Shaping a nanobody against a bacterial B12-binding domain

The target is a bacterial protein containing a cobalamin (vitamin B12) binding domain. The site lies toward its C-terminal end, across two helices and the strand and loop between them.

Target sequence: MRVLVAKVGLDGHDRGAKVVTQMLREAGMEVTYLGIHQTCEAIVEAAIQEDVDVLGLSSLGGGHLVYTRTIIELLREKGAGDTPVVVGGTLPVEDIPALEAMGVRAVFPAGSLMTDIVREIRRLAPGPADPA

Starting nanobody: QVQLQESGGGLVQPGGSLRLSCAASGLTIDDYRASWYRQAPGKERELVATTWPSGSYSQYADSVKGRFTISRDNAKNTVSLQMNSLKPEDTAVYYCNLRNPGYYGYENYWGQGTQVTVSS

Folding the sequences together gives this model.
Amino acid sequence: MRVLVAKVGLDGHDRGAKVVTQMLREAGMEVTYLGIHQTCEAIVEAAIQEDVDVLGLSSLGGGHLVYTRTIIELLREKGAGDTPVVVGGTLPVEDIPALEAMGVRAVFPAGSLMTDIVREIRRLAPGPADPA
Amino acid sequence: QVQLQESGGGLVQPGGSLRLSCAASGLTIDDYRASWYRQAPGKERELVATTWPSGSYSQYADSVKGRFTISRDNAKNTVSLQMNSLKPEDTAVYYCNLRNPGYYGYENYWGQGTQVTVSS
Repeated sequence: MRVLVAKVGLDGHDRGAKVVTQMLREAGMEVTYLGIHQTCEAIVEAAIQEDVDVLGLSSLGGGHLVYTRTIIELLREKGAGDTPVVVGGTLPVEDIPALEAMGVRAVFPAGSLMTDIVREIRRLAPGPADPA
Repeated sequence: QVQLQESGGGLVQPGGSLRLSCAASGLTIDDYRASWYRQAPGKERELVATTWPSGSYSQYADSVKGRFTISRDNAKNTVSLQMNSLKPEDTAVYYCNLRNPGYYGYENYWGQGTQVTVSS
């Protein structure tokens, strides 16, 4: 299972994204972490080039609604619109329904448990761990 | 067939308490993120509280933080919302929601709602 983890825009806080990346790797996933300060285009290009099963966006700042919408639309335009997108980090609760309305498959606010994160991400790709 | 049935709504005075319950049938709630939403007349539906499948992590709208508590009982297949220190602005229809992402998309189930009215 291939997962791309990225921080978009000017958000320089990467400790949480690094921790999540390591935990997903320990759970047996192939995780690419793009680092901080990535553009929406760079993230989408990497997700397509790596043929990822899941695209994870990490945010500790504002702008997550705009950046997430842009990424989902770019994925669709480039023929990768079925790629599951998940969003984590510091998020107002009222933004959860807005993210879901854009097509975000799962949302992990700050303080989310790793067991919930791993379980939900595994459900977004084909394999023996598929939901049934 | 999946059904979510809310109960426990009613009329209560400001400062009072109510406990809402959502009974699920046709599925087990264990793997679902469970939520309570509310919709006041003329307003958009808003997320009030949500709890992840592990049951030990929850998030709340700022307007209810410290007053409302979401809980789940997977053995009884129920989700609850304890509502304390109720205010007139809490008046709304409250809806139970279950959501589970998956490889083929996601499952998203709604109850029919239960009315909560807070008035003198």

Every structure here is computed, and every binding outcome is inferred from those models rather than measured. Residues are numbered sequentially along each chain, not by an antibody scheme. Each round mutates the parent, meaning the best nanobody so far, and is compared with it.

Q: What does W52Y, in CDR2, do to the starting design?

A: It is expected to hurt badly. Binder W52 lies against target P109 and D116 and hydrogen bonds to the backbone of target V107. With tyrosine, no reliable complex emerges, which suggests that a smaller ring cannot reproduce tryptophan's fit.

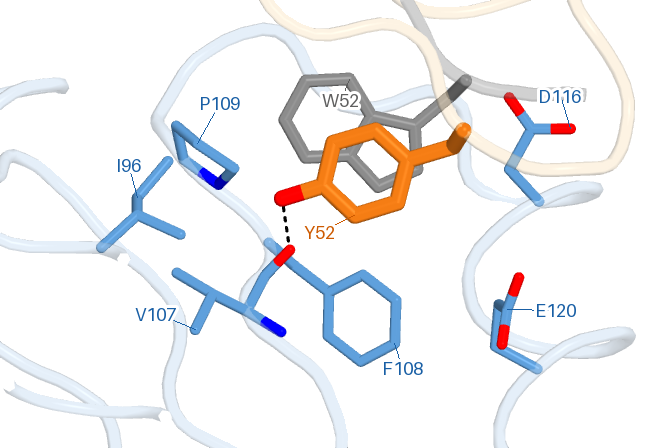
W52Y near target V107, P109 and D116, with the old side chain gray, the new one orange and target residues blue. Each close-up shows one of several predicted models, with close polar atoms joined by dashes; the description keeps to bonds found in a majority of the models.

Q: How does Q59V, also in CDR2, fare?

A: It is a predicted gain and becomes the parent. Glutamine and valine both touch target V93 and P109, but a small nonpolar side chain probably suits this greasy patch better than an amide. Binder W52 loses its hydrogen bond to target V107, so that bond appears dispensable.

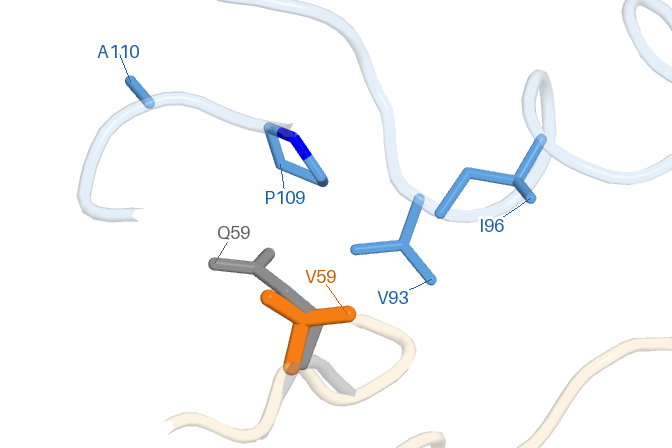
Q59V beside target V93 and P109.

Q: What happens with D30L, P53H and Y103R together?

A: The variant is predicted to bind more tightly, and all three are carried forward. In CDR1, binder position 30 only grazes target R119, before and after. In CDR2, proline touches only target R119, whereas histidine also reaches D116 and E120 and hydrogen bonds to E120.

In CDR3, arginine gives up tyrosine's backbone bond to target R123 but bonds to the backbones of target D53 and L124, and its own backbone bonds to target R105. Binder S54 loses its bonds to target D116. This round cannot apportion the credit.

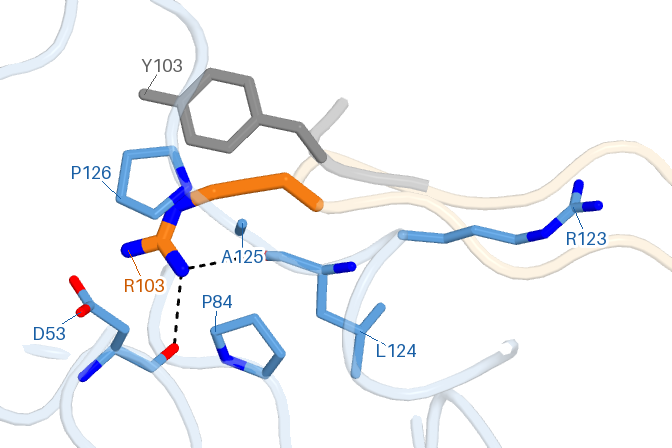
Y103R among target D53, P84, R123, L124 and P126.

Q: What is the effect of G105D, in CDR3?

A: Predicted binding is essentially unchanged, and the parent stays. Like glycine, aspartate only skims target R105. The opposite charges form no salt bridge, so being nearby seems insufficient.

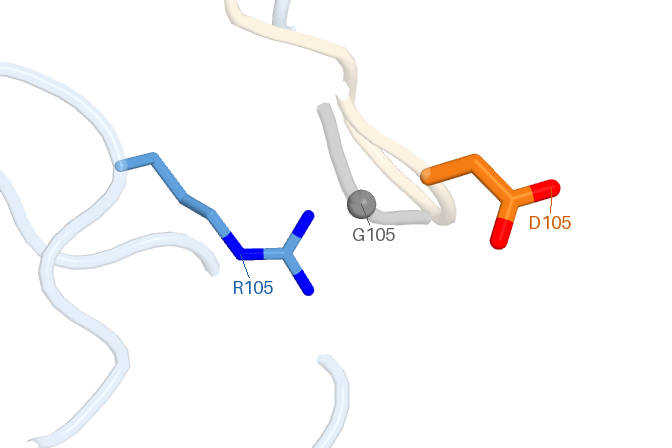
G105D beside target R105.

Q: How does Y57V, in CDR2, compare with the parent?

A: It is a much poorer predicted binder. Tyrosine hydrogen bonds to the backbone of target A110 and lies along G111, S112 and L113. Valine keeps only G111 and S112, probably because it lacks both the reach and the hydroxyl. Contacts shift elsewhere too, but gains such as a salt bridge from binder D31 to target R119 do not compensate.

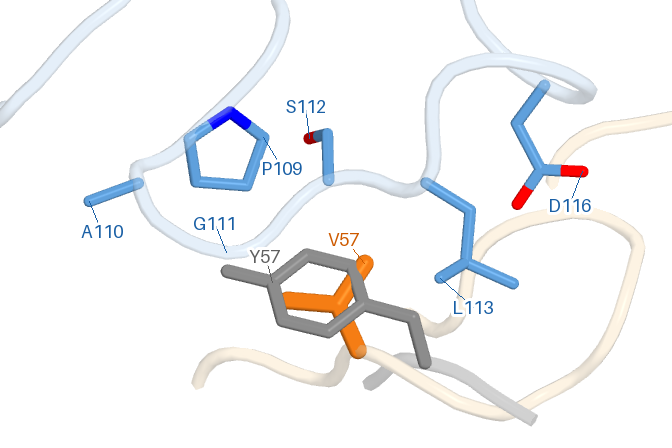
Y57V along target A110, G111, S112 and L113.

Q: What comes of combining V59N, R103Y and G105Y?

A: A large predicted loss follows, with no trustworthy binding arrangement. Asparagine puts a polar group where valine meets target V93 and P109, one tyrosine replaces the arginine beside target L124, and another adds bulk near target R105. Their separate effects cannot be read here.

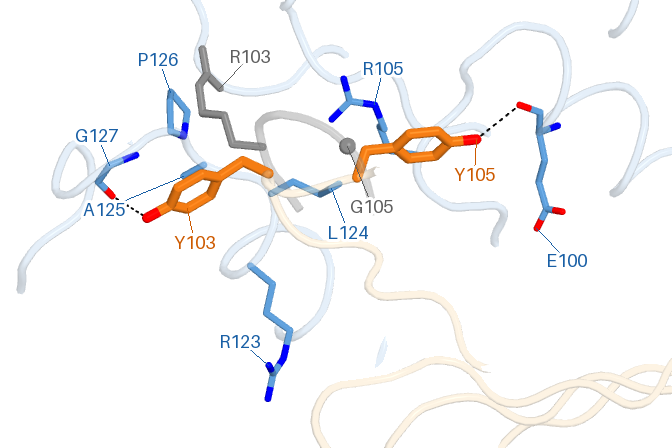
R103Y and G105Y near target R105, R123, L124 and P126.

Q: What about H53Y, R103Y and G105F?

A: This set is predicted to diminish binding. Binder Y53 keeps histidine's partners, including the hydrogen bond to target E120. Binder Y103 trades arginine's bonds for a backbone bond to target R123, and binder F105 hardly meets target R105. Binder L30 and D31 even gain interactions with target R119, so the contacts offer no clear explanation.

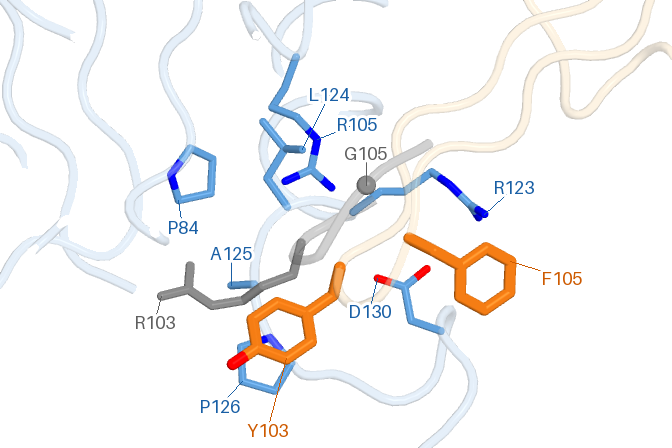
R103Y and G105F near target R105, R123, L124 and P126.

Q: Where do W52Q, H53A and Y57I, all in CDR2, lead?

A: They are expected to hurt severely, and the nanobody cannot be placed with confidence. Three rings that cover target residues from P109 to E120 vanish at once. The lost surface and hydrogen bonds are a plausible cause, though no single mutation can be blamed.

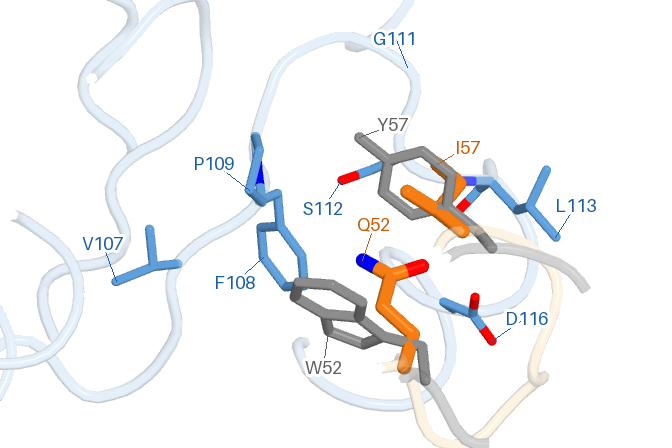
W52Q and Y57I, laid onto the parent's pose, near target P109, G111, L113 and D116.

Q: How do D31W, R33N and R99N change things?

A: The variant is predicted to bind far more weakly, with no dependable model of the complex. In the parent, binder D31 pairs with target R123, while binder R33 in CDR1 and R99 in CDR3 both pair with target E100. Neutral replacements cannot make these salt bridges, which may explain the result.

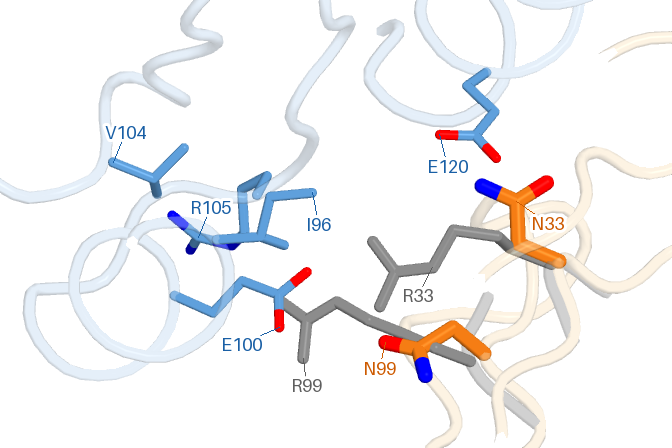
R33N and R99N, laid onto the parent's pose, near target E100 and V104.

Q: What do D31Y, G102I and G105S do together?

A: They bring a large predicted loss and leave the binding position uncertain. Tyrosine removes the charge facing target R123. Isoleucine may crowd CDR3 where the backbone of binder G102 bonds to target R105, while serine alters a marginal contact. The causes remain entangled.

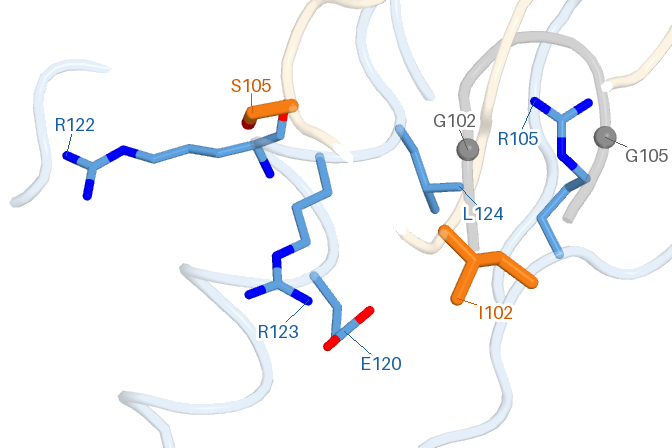
G102I and G105S near target R105, R123 and L124.

Q: What is the outcome of S54T, Y57T and R99V?

A: The result is a far poorer predicted binder. Binder position 54 stays at the fringe of target L113 and D116. Threonine at 57 loses the bond to target A110 and merely brushes that loop. Valine at 99 loses the salt bridge to target E100 and the bond to the backbone of target V104. Shortening these two long side chains is the likely problem.

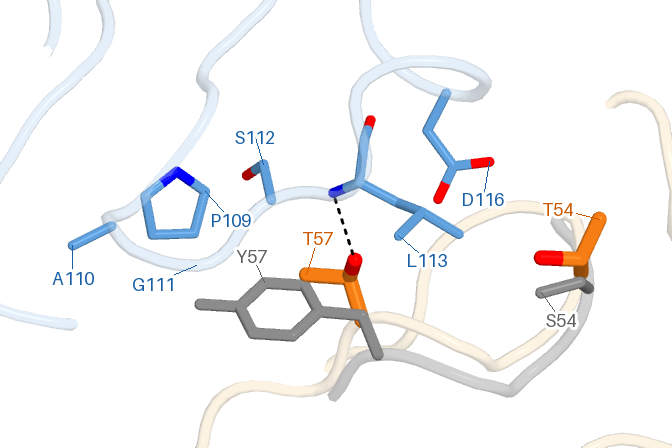
S54T and Y57T near target A110, G111, S112, L113 and D116.

Q: What does R103Y do alone?

A: It makes no appreciable difference to predicted binding, so arginine stays. Tyrosine loses the bonds to the backbones of target D53 and L124, but still touches P84, L124 and P126 and adds a backbone bond to target R123.

Since either residue serves, the earlier gain with Y103R probably comes from its companions, with the new contacts of P53H the likelier source. Likewise, the two losses that include R103Y probably stem from the accompanying mutations.

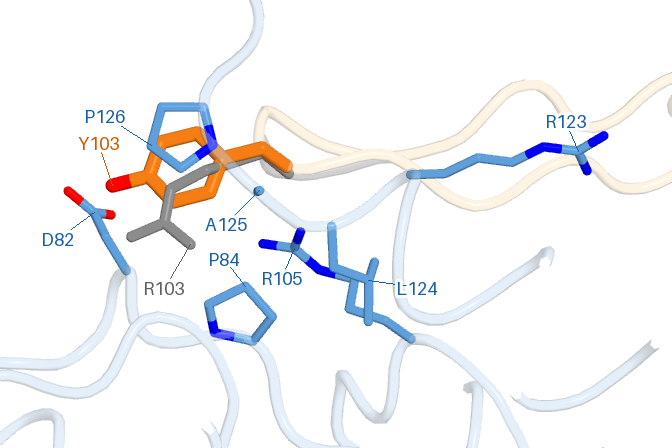
R103Y among target P84, R105, R123, L124 and P126.

Q: What does R99N do alone?

A: It is predicted to diminish binding sharply. Arginine lies against target E100, pairs with its charge and bonds to the backbone of target V104. Asparagine scarcely reaches E100. Binder Y106 picks up contacts with target V104 and R105, yet these do not make up for it, suggesting that length and positive charge matter here.

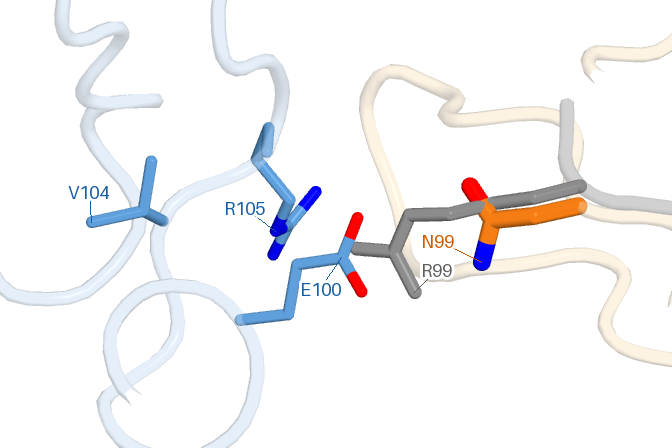
R99N near target E100, V104 and R105.

Q: How does Y57I fare by itself?

A: It is predicted to bind more weakly, though the drop is smaller than with valine. Isoleucine also keeps target G111 and S112 while losing L113 and the bond to A110. Binder S56 now touches target L113, perhaps softening the loss, while binder W52 slips off target D116.

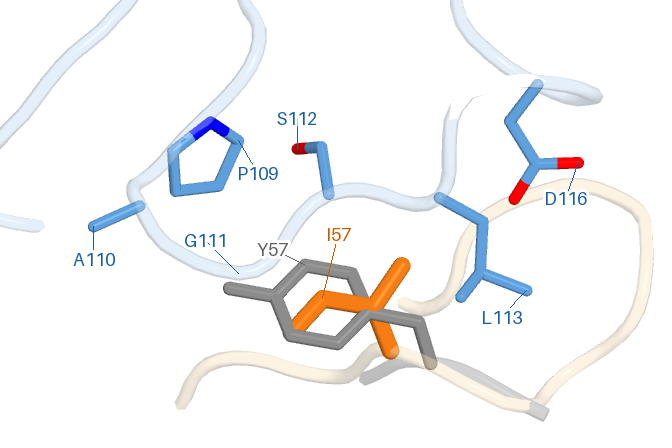
Y57I along target A110, G111, S112 and L113.

Q: What follows from S54A, Y57W and Y104E?

A: The trio is expected to hurt greatly, and no convincing complex forms in the model. Binder S54 only grazes target L113 and D116, as binder Y104 does target R105 and D130. Suspicion therefore falls on tryptophan, which is bulkier than tyrosine and lacks its hydroxyl, but it is not tested alone.

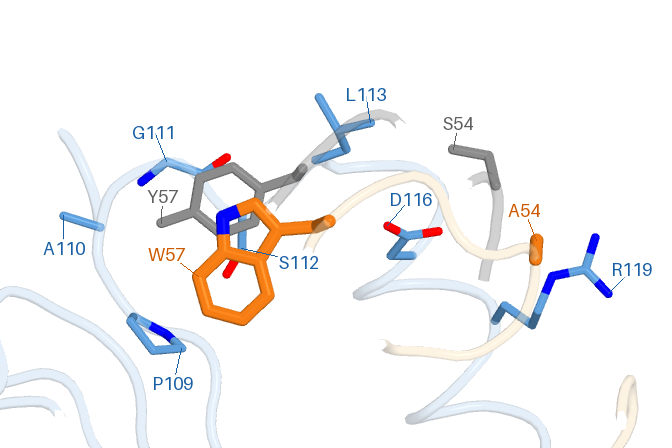
S54A and Y57W near target A110, G111, L113 and D116.

Q: How does P101W, in CDR3, affect the design?

A: It gives a large predicted loss, with no credible placement on the target. Proline nestles against target R105 and E120 and restrains the binder's loop. Tryptophan may be too large for that space, or may let the loop change shape.

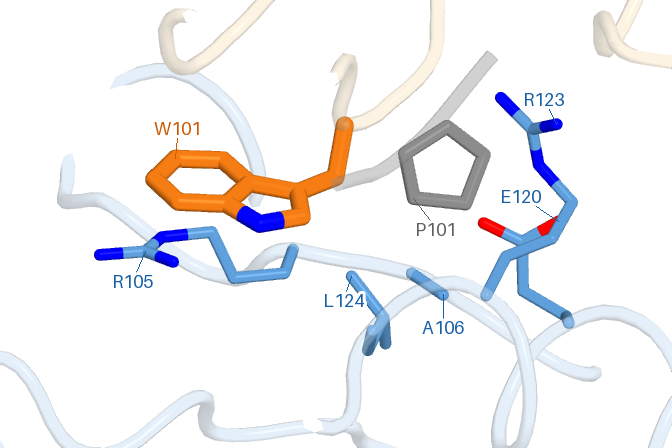
P101W near target R105, E120 and L124.

Q: What happens with W52L, R99H and P101Q?

A: The variant is predicted to bind much more weakly, and its position is unresolved. Leucine removes the ring against target P109, histidine is shorter and mostly uncharged opposite target E100, and glutamine replaces the proline beside target R105. All three positions have proved sensitive to single mutations, so any could contribute.

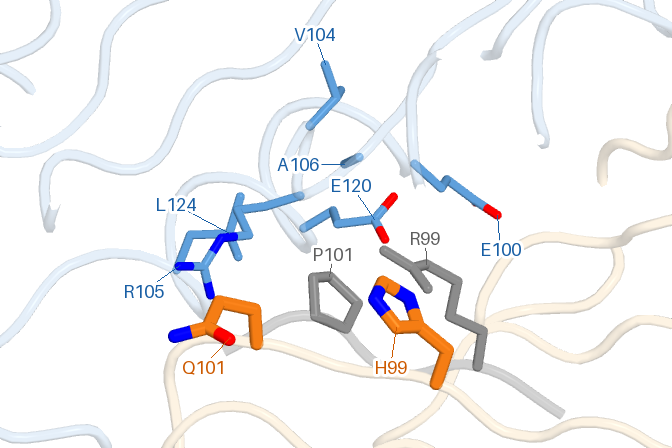
R99H and P101Q near target E100, V104, R105 and E120.

Q: What is the effect of L30I, V59I and R99K?

A: They make a poorer predicted binder. Binder position 30 still only skims target R119. Isoleucine at 59 keeps target V93 but loses P109. Lysine preserves the salt bridge to target E100 but not the bond to V104, and binder Y106 again engages target V104 and R105. The retained charge may explain why the loss is milder than with R99N, though lysine's effect is not isolated.

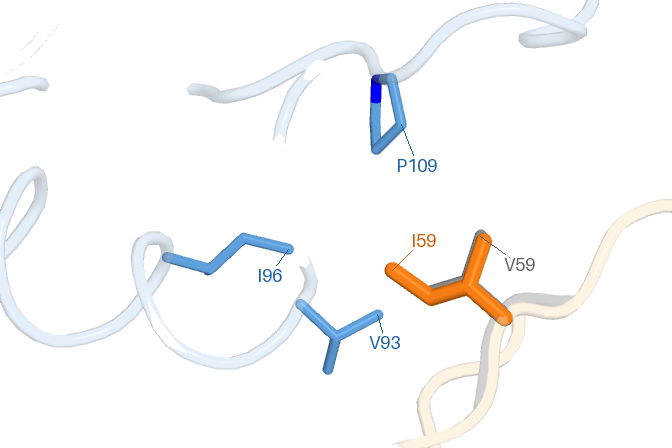
V59I beside target V93, I96 and P109.

The best design overall carries Q59V from the second round and D30L, P53H and Y103R from the third. It is predicted to bind far more tightly than the start, with a confidently modelled interface.

Final nanobody: QVQLQESGGGLVQPGGSLRLSCAASGLTILDYRASWYRQAPGKERELVATTWHSGSYSVYADSVKGRFTISRDNAKNTVSLQMNSLKPEDTAVYYCNLRNPGRYGYENYWGQGTQVTVSS

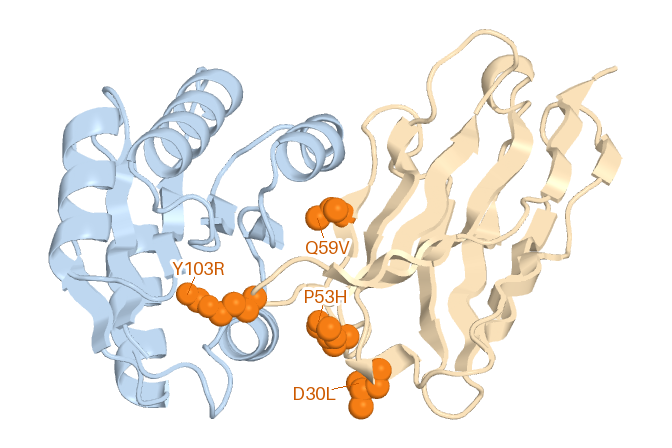
The final complex, with the target pale blue, the binder pale orange and side chains that differ from the start as orange spheres.

Against this target, the predictions favor tryptophan at binder position 52, over target P109 and D116, and tyrosine at 57, reaching the target loop from A110 to L113. They favor arginine at 99, meeting both target E100 and the backbone of V104, and a compact proline at 101. At 59 they favor a small nonpolar valine against target V93 and P109, near where binder L47 covers target V93, I96 and P97.

Histidine at binder position 53, bonding to target E120, is a plausible asset. Binder D31, R33 and G102 also seem worth keeping for their bonds to target R123, E100 and R105 respectively, although these positions change only in combinations. There is some freedom at binder 103, which accepts arginine or tyrosine, and at 105, which accepts glycine or aspartate.

The predictions argue against shrinking the rings at binder positions 52 and 57, putting a short neutral residue at 99, or adding bulk at 101. When one of these side chains loses its hold, new contacts elsewhere are not expected to make up the difference.